The surface this binder covers is rich in aromatic side chains: a tyrosine-bearing helix, the loop that follows it, a second loop and part of a strand. It belongs to a DUF6678 family protein from the Rhizobium/Agrobacterium group, and we approach it with a helical minibinder of 86 residues. Every structure and binding effect here is a model's prediction, and none is an experimental finding.

Here is the target: MFYIGGINDDLRTEIHNALTERGLTSHMNDTKWYKLCTAIYEEMPFPPSYWHKDVLDDAEEPEDPQSVGSSYGDWARTPEASLGLHIEWLKVDPRYAHHRGQLIPPRIEDCSAQFRDILIRLNIPFTEEEHLFVIHGHSVGVELPRHVKTPA

And here is the starting binder: MDVRLVRWKLDQLMLKVYGDLSIPYEIAIRLDEAEKEAIKNGEDPDLAFAKEIYKFRESLRSKVPEDLLEEYDKRLNELKEFIESN

Predicted complex (target, then binder):
Amino acid sequence: MFYIGGINDDLRTEIHNALTERGLTSHMNDTKWYKLCTAIYEEMPFPPSYWHKDVLDDAEEPEDPQSVGSSYGDWARTPEASLGLHIEWLKVDPRYAHHRGQLIPPRIEDCSAQFRDILIRLNIPFTEEEHLFVIHGHSVGVELPRHVKTPA
Amino acid sequence: MDVRLVRWKLDQLMLKVYGDLSIPYEIAIRLDEAEKEAIKNGEDPDLAFAKEIYKFRESLRSKVPEDLLEEYDKRLNELKEFIESN
């Protein structure tokens, strides 16, 4: 069985038509998605949580990123894998909660710096707000999303 | 024990062994199938993941270089203990 990334020619045409109708500019291609996934597997100490919106999807956001966008295999790229042309945007939380028992709060491992360095090295435009990174496969206009530096 | 993190550590080791994402791709397909089956049968998806990961990774053990075996076996044992306690 394949993931949402199993895009045939008819679906690719439908996506391109939607991009044109909505005036969206592309910032990612399959090569950049593959490079991102590979770097994450090589360098990140855990799979970052993420959720996404597809170009053809009417819903703006998944309700709960923990219940959608599992990181078990979504960073892997195959013809059946999920990250590719169909992705309008991807939101990534590069933190991991290490559970240490029911009476102890989880220890949070924050790898935002590692994730940011990967994006910059790969020339992937992104924005960030506190702990959340947003990667646009496609967005309005020709302007790339700005890097946002948070105070403190 | 977090099955997602154990899977990740094993995938990182396999990337070092094989030099590409072919093994992570294969396990991703297997886990998707295991999750769907677990939900259909009312089973814990984490348990189904642990079983599938353990079976697949055990079959590849003979290909793991000696200097990586200690961590590989540690991760396999974590999965085995989880499976046996559930």
């Amino acid at each position: 069985m394949f993931y949402i990334g199993g895009i045939n020619d008819d679906l690719r045409t439908e996506i391109h038509n939607a991009l044109t109708e909505r005036g969206l500019t592309s910032h990612m291609n399959d090569t950049k998605w593959y490079k991102l996934c590979t770097a994450i597997y090589e360098e990140m100490p855990f799979p970052p949580s993420y959720w996404h919106k597809d170009v053809l999807d009417d819903a703006e956001e998944p309700e709960d990123p923990q219940s959608v966008g599992s990181s078990y295999g979504d960073w892997a790229r195959t013809p059946e894998a999920s990250l590719g042309l169909h992705i309008e945007w991807l939101k990534v939380d590069p933190r991991y909660a290490h559970h240490r028992g029911q009476l102890i709060p989880p220890r949070i491992e924050d790898c935002s710096a590692q994730f940011r360095d990967i994006l910059i090295r790969l020339n992937i435009p992104f924005t960030e707000e506190e702990h959340l990174f947003v990667i646009h496969g496609h967005s309005v206009g020709v302007e790339l999303p700005r890097h946002v530096k948070t105070p403190a | 024990m977090d099955v997602r993190l154990v899977r990740w550590k094993l995938d990182q080791l396999m990337l070092k062994v094989y030099g590409d994402l072919s093994i992570p791709y294969e396990i991703a397909i297997r886990l998707d199938e295991a999750e769907k089956e677990a939900i259909k049968n009312g089973e814990d998806p984490d348990l189904a993941f642990a079983k599938e990961i353990y079976k697949f990774r055990e079959s590849l053990r003979s290909k793991v270089p000696e200097d990586l075996l200690e961590e590989y076996d540690k991760r396999l044992n974590e999965l085995k203990e989880f499976i046996e306690s559930n």

Each variant is made from the baseline, the best design so far, and compared with it. Substitutions are always in the binder.

If we change Tyr25 to Thr and Asp32 to Trp, the binder is predicted to bind worse. Both sit in its second helix. Tyr25 rests against the target's Ala76, a contact threonine loses, while Trp32 reaches the target's Phe2 and Tyr72 from a previously idle position. The binder shifts, and its Leu21 leaves the target's Tyr41, so the new packing may come at the expense of the old.

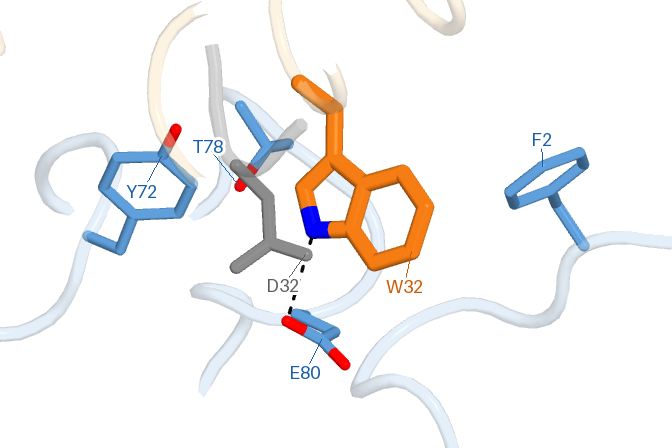
Asp32 to Trp, with the old binder laid onto the new pose, the old side chain gray, the new one orange, and target Phe2, Tyr72, Thr78 and Glu80 blue. Only one of the repeated predictions is pictured each time, with dashes for its possible hydrogen bonds; the text follows the consensus of the predictions, so the two can differ.

Changing Leu5 to Ile and Trp8 to Ile leaves the predicted hold far looser. In the baseline's first helix, Leu5 touches the target's Phe46 and Tyr96. Trp8 nestles among target Ile40, Tyr41, Phe46 and Pro47 and hydrogen-bonds to the backbone of Met44. The variant cannot be placed reliably, plausibly because isoleucine offers neither a broad ring nor a side-chain donor.

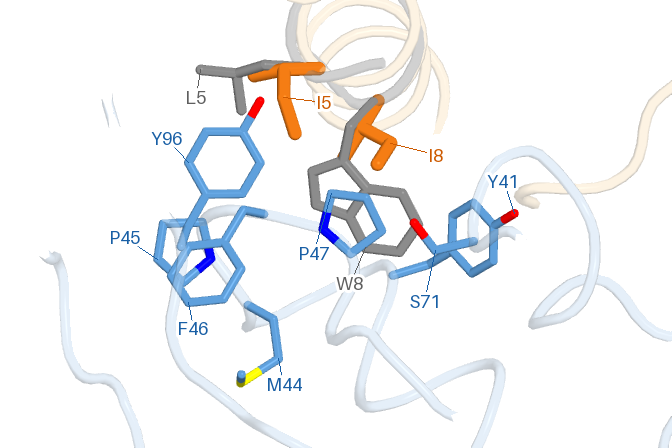
Leu5 to Ile and Trp8 to Ile, laid onto the baseline pose near target Tyr41, Met44, Phe46 and Tyr96.

We try Leu15 to Phe, Pro24 to Leu and Asp73 to Asn, and modelled binding rises. In the first helix, Phe15 keeps leucine's contacts with target Tyr41 and Glu42 and adds Thr38. In the second, Leu24 keeps target Tyr41 and adds Ala76. Position 73, in the fourth helix, stays off the interface. The binder's Asp20 gains a hydrogen bond to target Tyr34, though its Leu5 loses target Tyr96. Fuller hydrophobic packing around Tyr41 is a reasonable explanation, but no substitution is tested alone. All three enter the baseline.

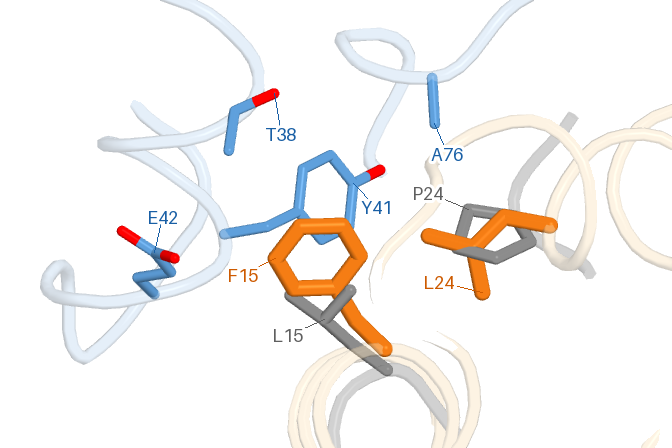
Leu15 to Phe and Pro24 to Leu, with target Thr38, Tyr41, Glu42 and Ala76.

Per the model, binding after Trp8 to Leu and Lys9 to Thr moves sharply downward. These neighbors normally hydrogen-bond to the target's backbone, at Met44 and Pro45 respectively, and without them no dependable arrangement emerges. Leucine is hydrophobic, but it cannot make tryptophan's hydrogen bond and probably fills less of its site.

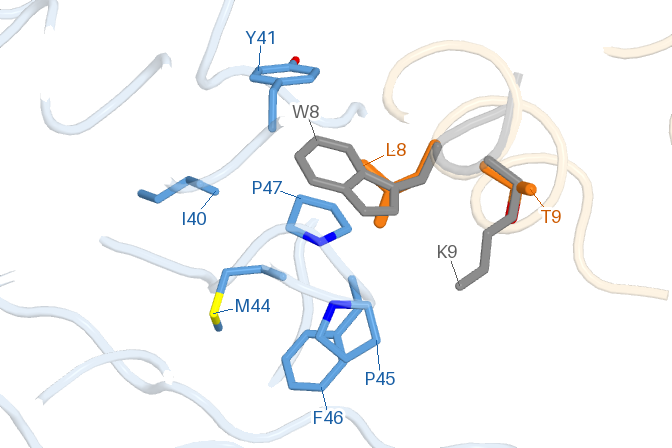
Trp8 to Leu and Lys9 to Thr, laid onto the baseline pose near target Met44, Pro45, Phe46 and Pro47.

Arg7 to Glu, Lys9 to Arg and Tyr25 to Leu: a much worse binder, by prediction. Position 7 trades a hydrogen bond to the backbone of target Tyr72 for a salt bridge with target Arg77. Arg9 only grazes target Pro45. Where Tyr25 spreads across the target loop from Ala76 to Pro79, leucine reaches just Thr78, and the binder's Phe49 also leaves target Tyr72. A new charge pair apparently cannot repay those losses.

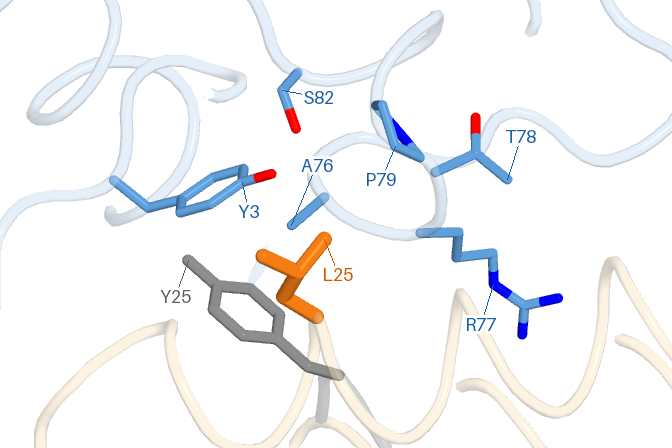
Tyr25 to Leu, with target Ala76, Arg77, Thr78 and Pro79.

Next come Asp20 to Ile and Tyr25 to Thr; against the baseline, predicted binding deteriorates greatly. Asp20, in the loop between the first two helices, hydrogen-bonds to target Tyr34, which an isoleucine side chain cannot do. Threonine is probably too short to cover the target loop as Tyr25 does. With the variant's placement uncertain, we infer this from the old contacts alone.

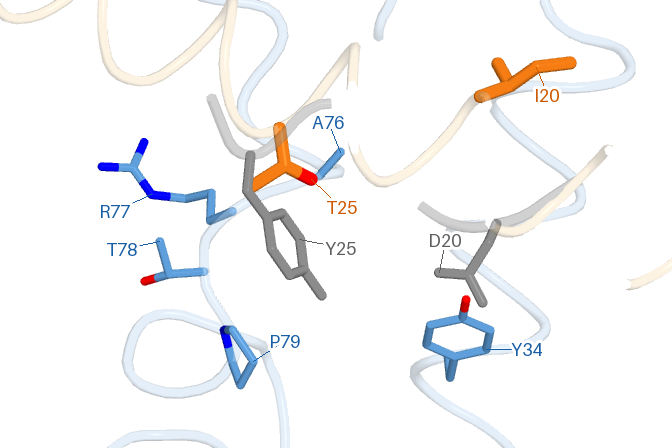
Asp20 to Ile and Tyr25 to Thr, laid onto the baseline pose near target Tyr34 and Ala76 through Pro79.

If the binder is given Trp8 to Tyr, Asp20 to Tyr and Leu21 to Trp, it is expected to bind far worse. Leu21, in the second helix, fits against target Tyr34, Cys37, Tyr41 and Ala76, and its backbone hydrogen-bonds to Tyr34. Tryptophan may be too bulky there, but the hydrogen-bonding side chains at 8 and 20 change too, and we have no trustworthy complex to inspect.

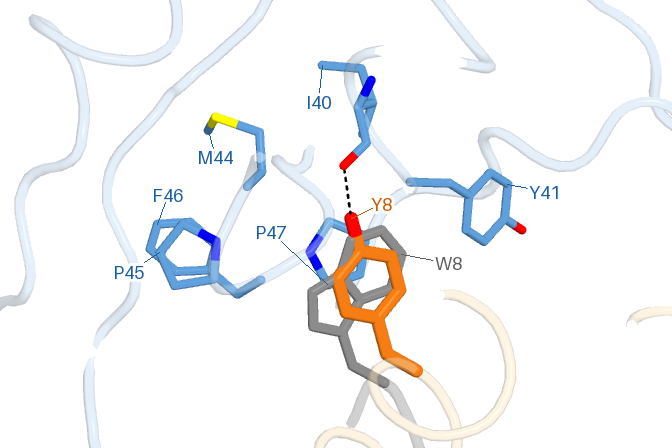
Trp8 to Tyr, with target Ile40, Tyr41, Met44, Phe46 and Pro47.

Changing Arg7 to Val and Leu21 to Tyr leaves the computed hold looser. Val7 lies against target Tyr72 in place of arginine's hydrogen bond. Tyr21 keeps target Tyr41 and finds Pro79, but gives up Tyr34, Cys37 and Ala76. The binder's Leu5 and Trp8 gain some packing, yet its Asp20 loses target Tyr34 and its Tyr25 loses target Ala76. This corner may suit a compact leucine better than a ring.

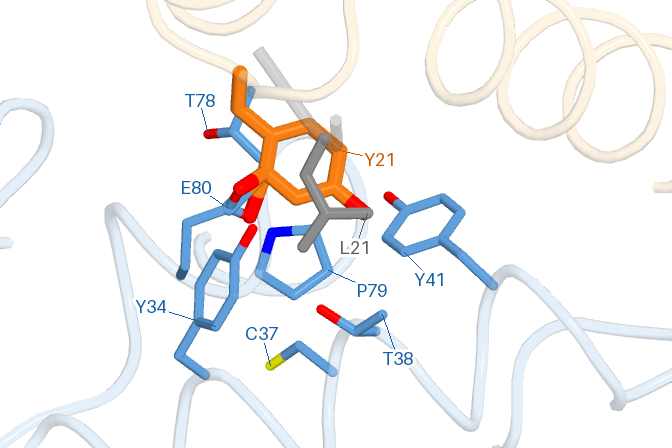
Leu21 to Tyr, with target Tyr34, Cys37, Tyr41 and Pro79.

We try Arg4 to Tyr and Gln12 to Ile, and binding drops steeply, per the model. Both lie in the first helix. Arg4 only brushes target Ser71 and Tyr72, whereas Gln12 hydrogen-bonds to the backbone of target Tyr41 and Met44. Isoleucine has no amide to satisfy those backbone groups, which may be why the variant finds no clear seat.

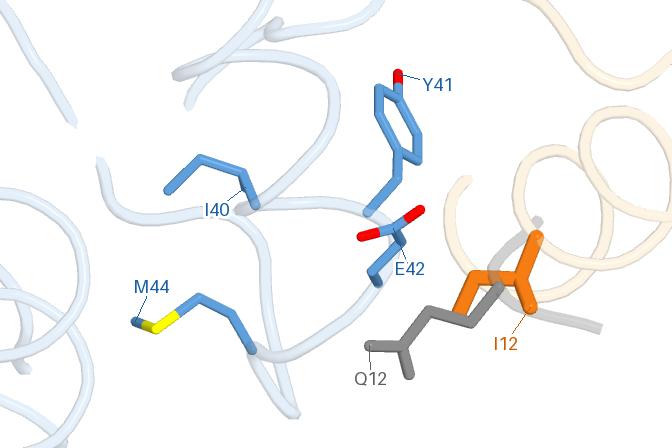
Gln12 to Ile, with target Ile40, Tyr41, Glu42 and Met44.

Per the model, binding after Asp20 to Met and Tyr25 to Glu moves far downward. Methionine is a poor partner for the hydroxyl of target Tyr34, and glutamate puts a charge where a ring lay along target Ala76 through Pro79. Either could be costly, though the variant's own contacts cannot be read with confidence.

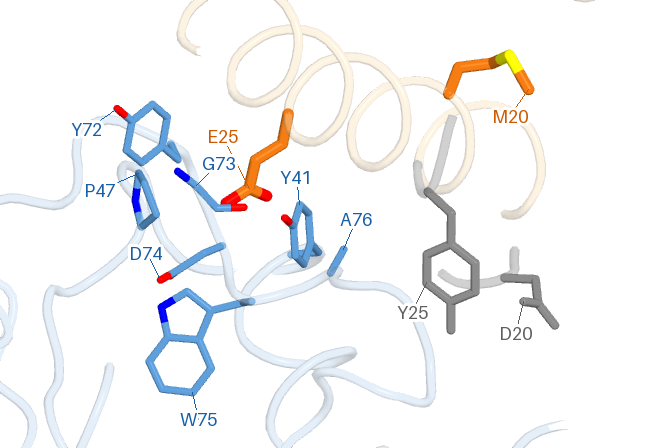
Asp20 to Met and Tyr25 to Glu, laid onto the baseline pose with target Tyr41, Tyr72, Asp74, Trp75 and Ala76.

Arg4 to Leu, Gln12 to Leu and Phe15 to Val: a far worse binder is expected. No convincing complex forms in the model. Arg4 has little contact to lose, but the amide of Gln12 is again gone, and valine probably cannot span target Thr38, Tyr41 and Glu42 as phenylalanine does.

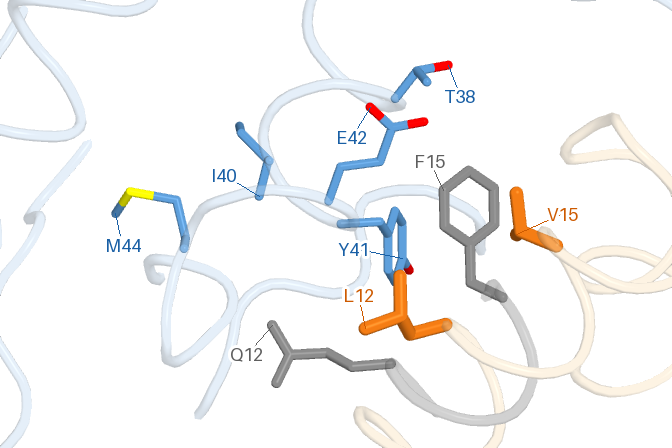
Gln12 to Leu and Phe15 to Val, with target Thr38, Tyr41, Glu42 and Met44.

Now take Ala34 to Val and Glu78 to Ile; relative to the baseline, predicted binding improves. These binder positions, in the second and fourth helices, have no lasting contact with the target before or after. The binder's Leu5 does regain target Tyr96. The more hydrophobic side chains might steady the binder's own fold, but the contacts do not establish a cause. Both substitutions join the baseline.

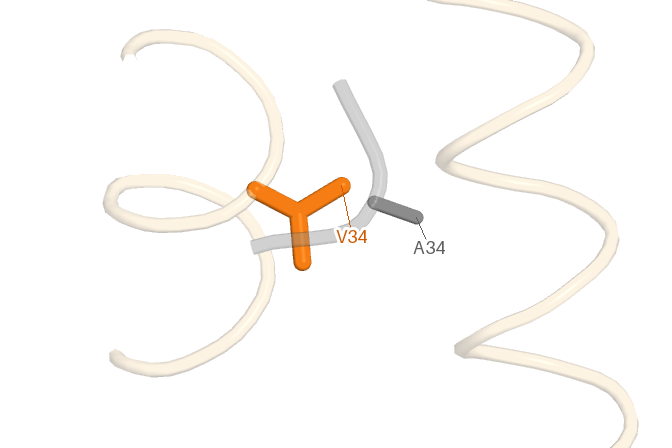
Ala34 to Val, with no target residue close enough to draw.

If we change Glu37 to Ile and Asn41 to Lys, the binder is predicted to bind worse. Both are in its second helix, and neither engages the target in either form. The binder's Arg7 even gains a hydrogen bond to the backbone of target Tyr72, so the contacts leave this decline unexplained.

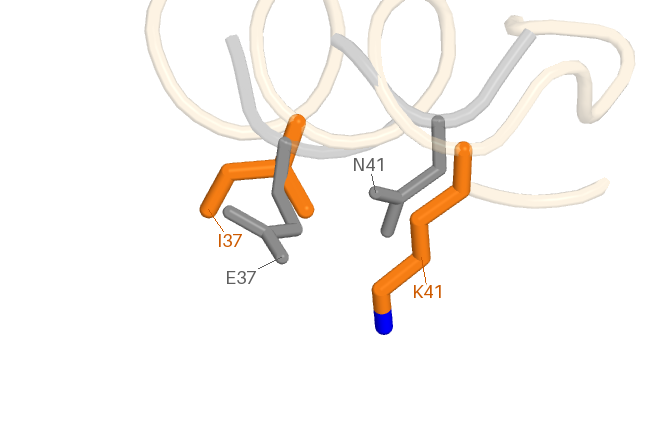
Glu37 to Ile and Asn41 to Lys, with the old binder laid onto the new pose and no target residue nearby.

Changing Met14 to Ile and Tyr18 to Ile leaves the modelled hold much looser. These first-helix positions have no steady target partner before or after, and the only contact change is that the binder's Tyr25 picks up target Ala81. That does not account for the loss. Perhaps isoleucine, which branches close to the backbone, disturbs the helix or its packing within the binder.

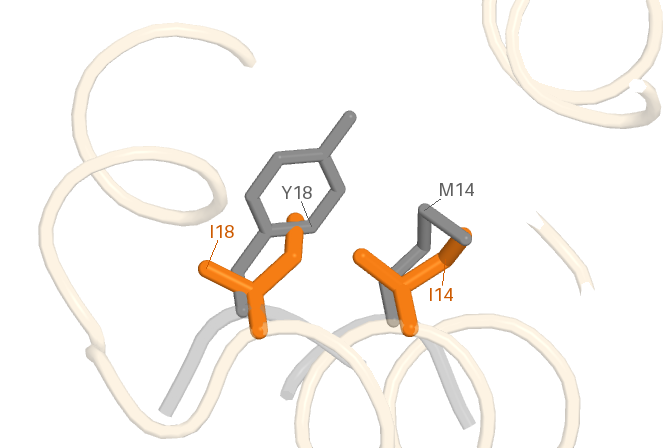
Met14 to Ile and Tyr18 to Ile, with no target residue within drawing range.

We try Arg4 to His, Leu24 to Ile and Asp46 to Glu, and computed binding drops. His4 meets target Tyr72 as arginine does in this baseline, Ile24 retains target Tyr41 and Ala76, and position 46, in the binder's third helix, stays clear. The visible loss is the hydrogen bond from Asp20 to target Tyr34, suggesting that modest changes in shape can be felt elsewhere.

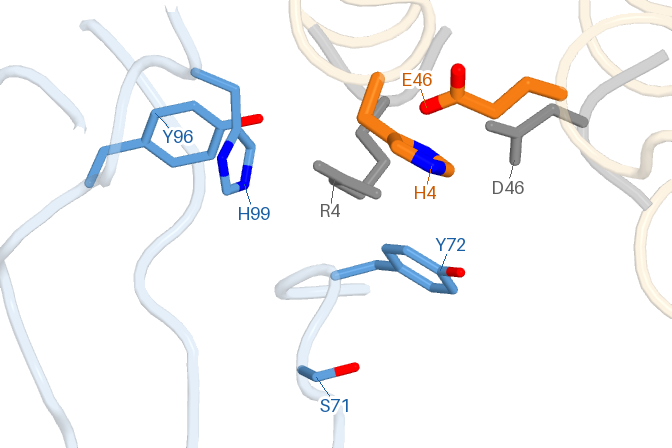
Arg4 to His and Asp46 to Glu, with target Ser71, Tyr72, Tyr96 and His99.

Per the model, binding after Leu5 to Ala and Leu21 to Pro moves steeply downward. Ala5 gives up target Phe46 and Tyr96, and its backbone hydrogen-bonds to target Tyr72 instead. Pro21 keeps target Tyr41 but loses Cys37 and Tyr34, including the hydrogen bond, perhaps because proline has no backbone NH. The binder's Arg7 also loses a salt bridge with target Asp74, while its Asp20 and Leu24 part from target Tyr34 and Ala76 respectively.

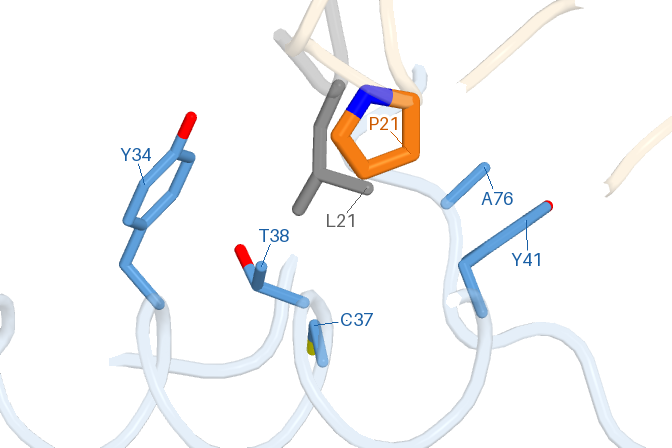
Leu21 to Pro, with target Tyr34, Cys37, Thr38, Tyr41 and Ala76.

Trp8 to Tyr and Leu24 to Val: a worse binder, in the model. Tyr8 keeps tryptophan's packing partners and hydrogen-bonds to the backbone of target Ile40 and Met44, and Val24 still meets target Tyr41 and Ala76. But although the binder's Gln12 gains packing against Tyr41, its Phe15, Asp20 and Phe49 lose target Tyr41, Tyr34 and Tyr72 respectively. The smaller side chains seem to fit locally while unsettling the wider interface.

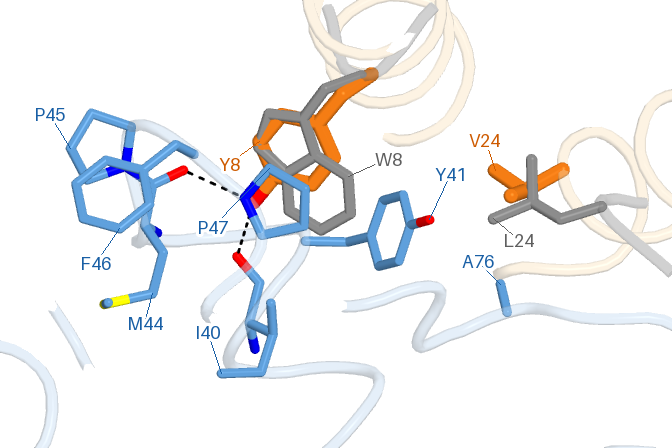
Trp8 to Tyr and Leu24 to Val, with target Ile40, Tyr41, Met44, Phe46 and Ala76.

The best design overall therefore carries Leu15 to Phe, Pro24 to Leu, Ala34 to Val, Asp73 to Asn and Glu78 to Ile. It is predicted to bind far better than the starting design, with a confidently modelled interface.

Here is its sequence: MDVRLVRWKLDQLMFKVYGDLSILYEIAIRLDEVEKEAIKNGEDPDLAFAKEIYKFRESLRSKVPEDLLEEYNKRLNILKEFIESN

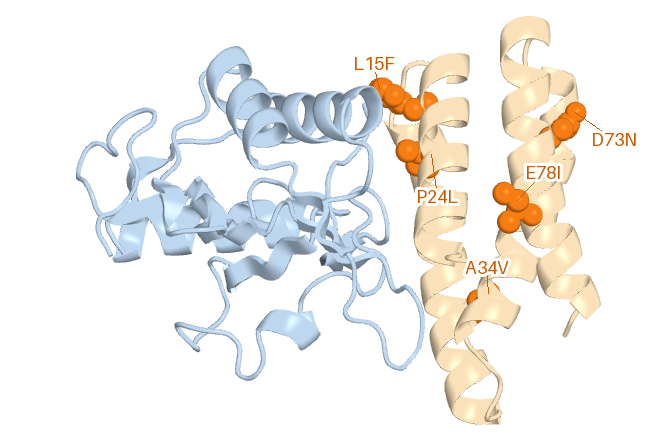
The whole final complex, with the target pale blue, the binder pale orange and the side chains that differ from the start as orange spheres.

So what does this target want? Every variant combines substitutions, so the lesson at any one position is an inference. The predictions favor surrounding the target's Tyr41 with hydrophobic binder side chains: tryptophan at 8, phenylalanine at 15 and leucines at 21 and 24. Around these, they favor the binder's Leu5 against target Phe46 and Tyr96, and its aromatic Tyr25 and Phe49 against target Ala76 and Tyr72 respectively.

They also favor well-placed polar groups. The binder's Trp8 and Gln12 satisfy the target's backbone, its Arg7 pairs with target Asp74, and its Asp20 holds target Tyr34 through a hydrogen bond that several poorer variants lose.

They disfavor smaller side chains at binder positions 8 and 25, aliphatic replacements at 12 and 20, and an aromatic ring or proline at 21. Even positions off the interface, such as 14 and 18, call for care. Above all, the predictions favor extending the existing packing over trading it for new contacts.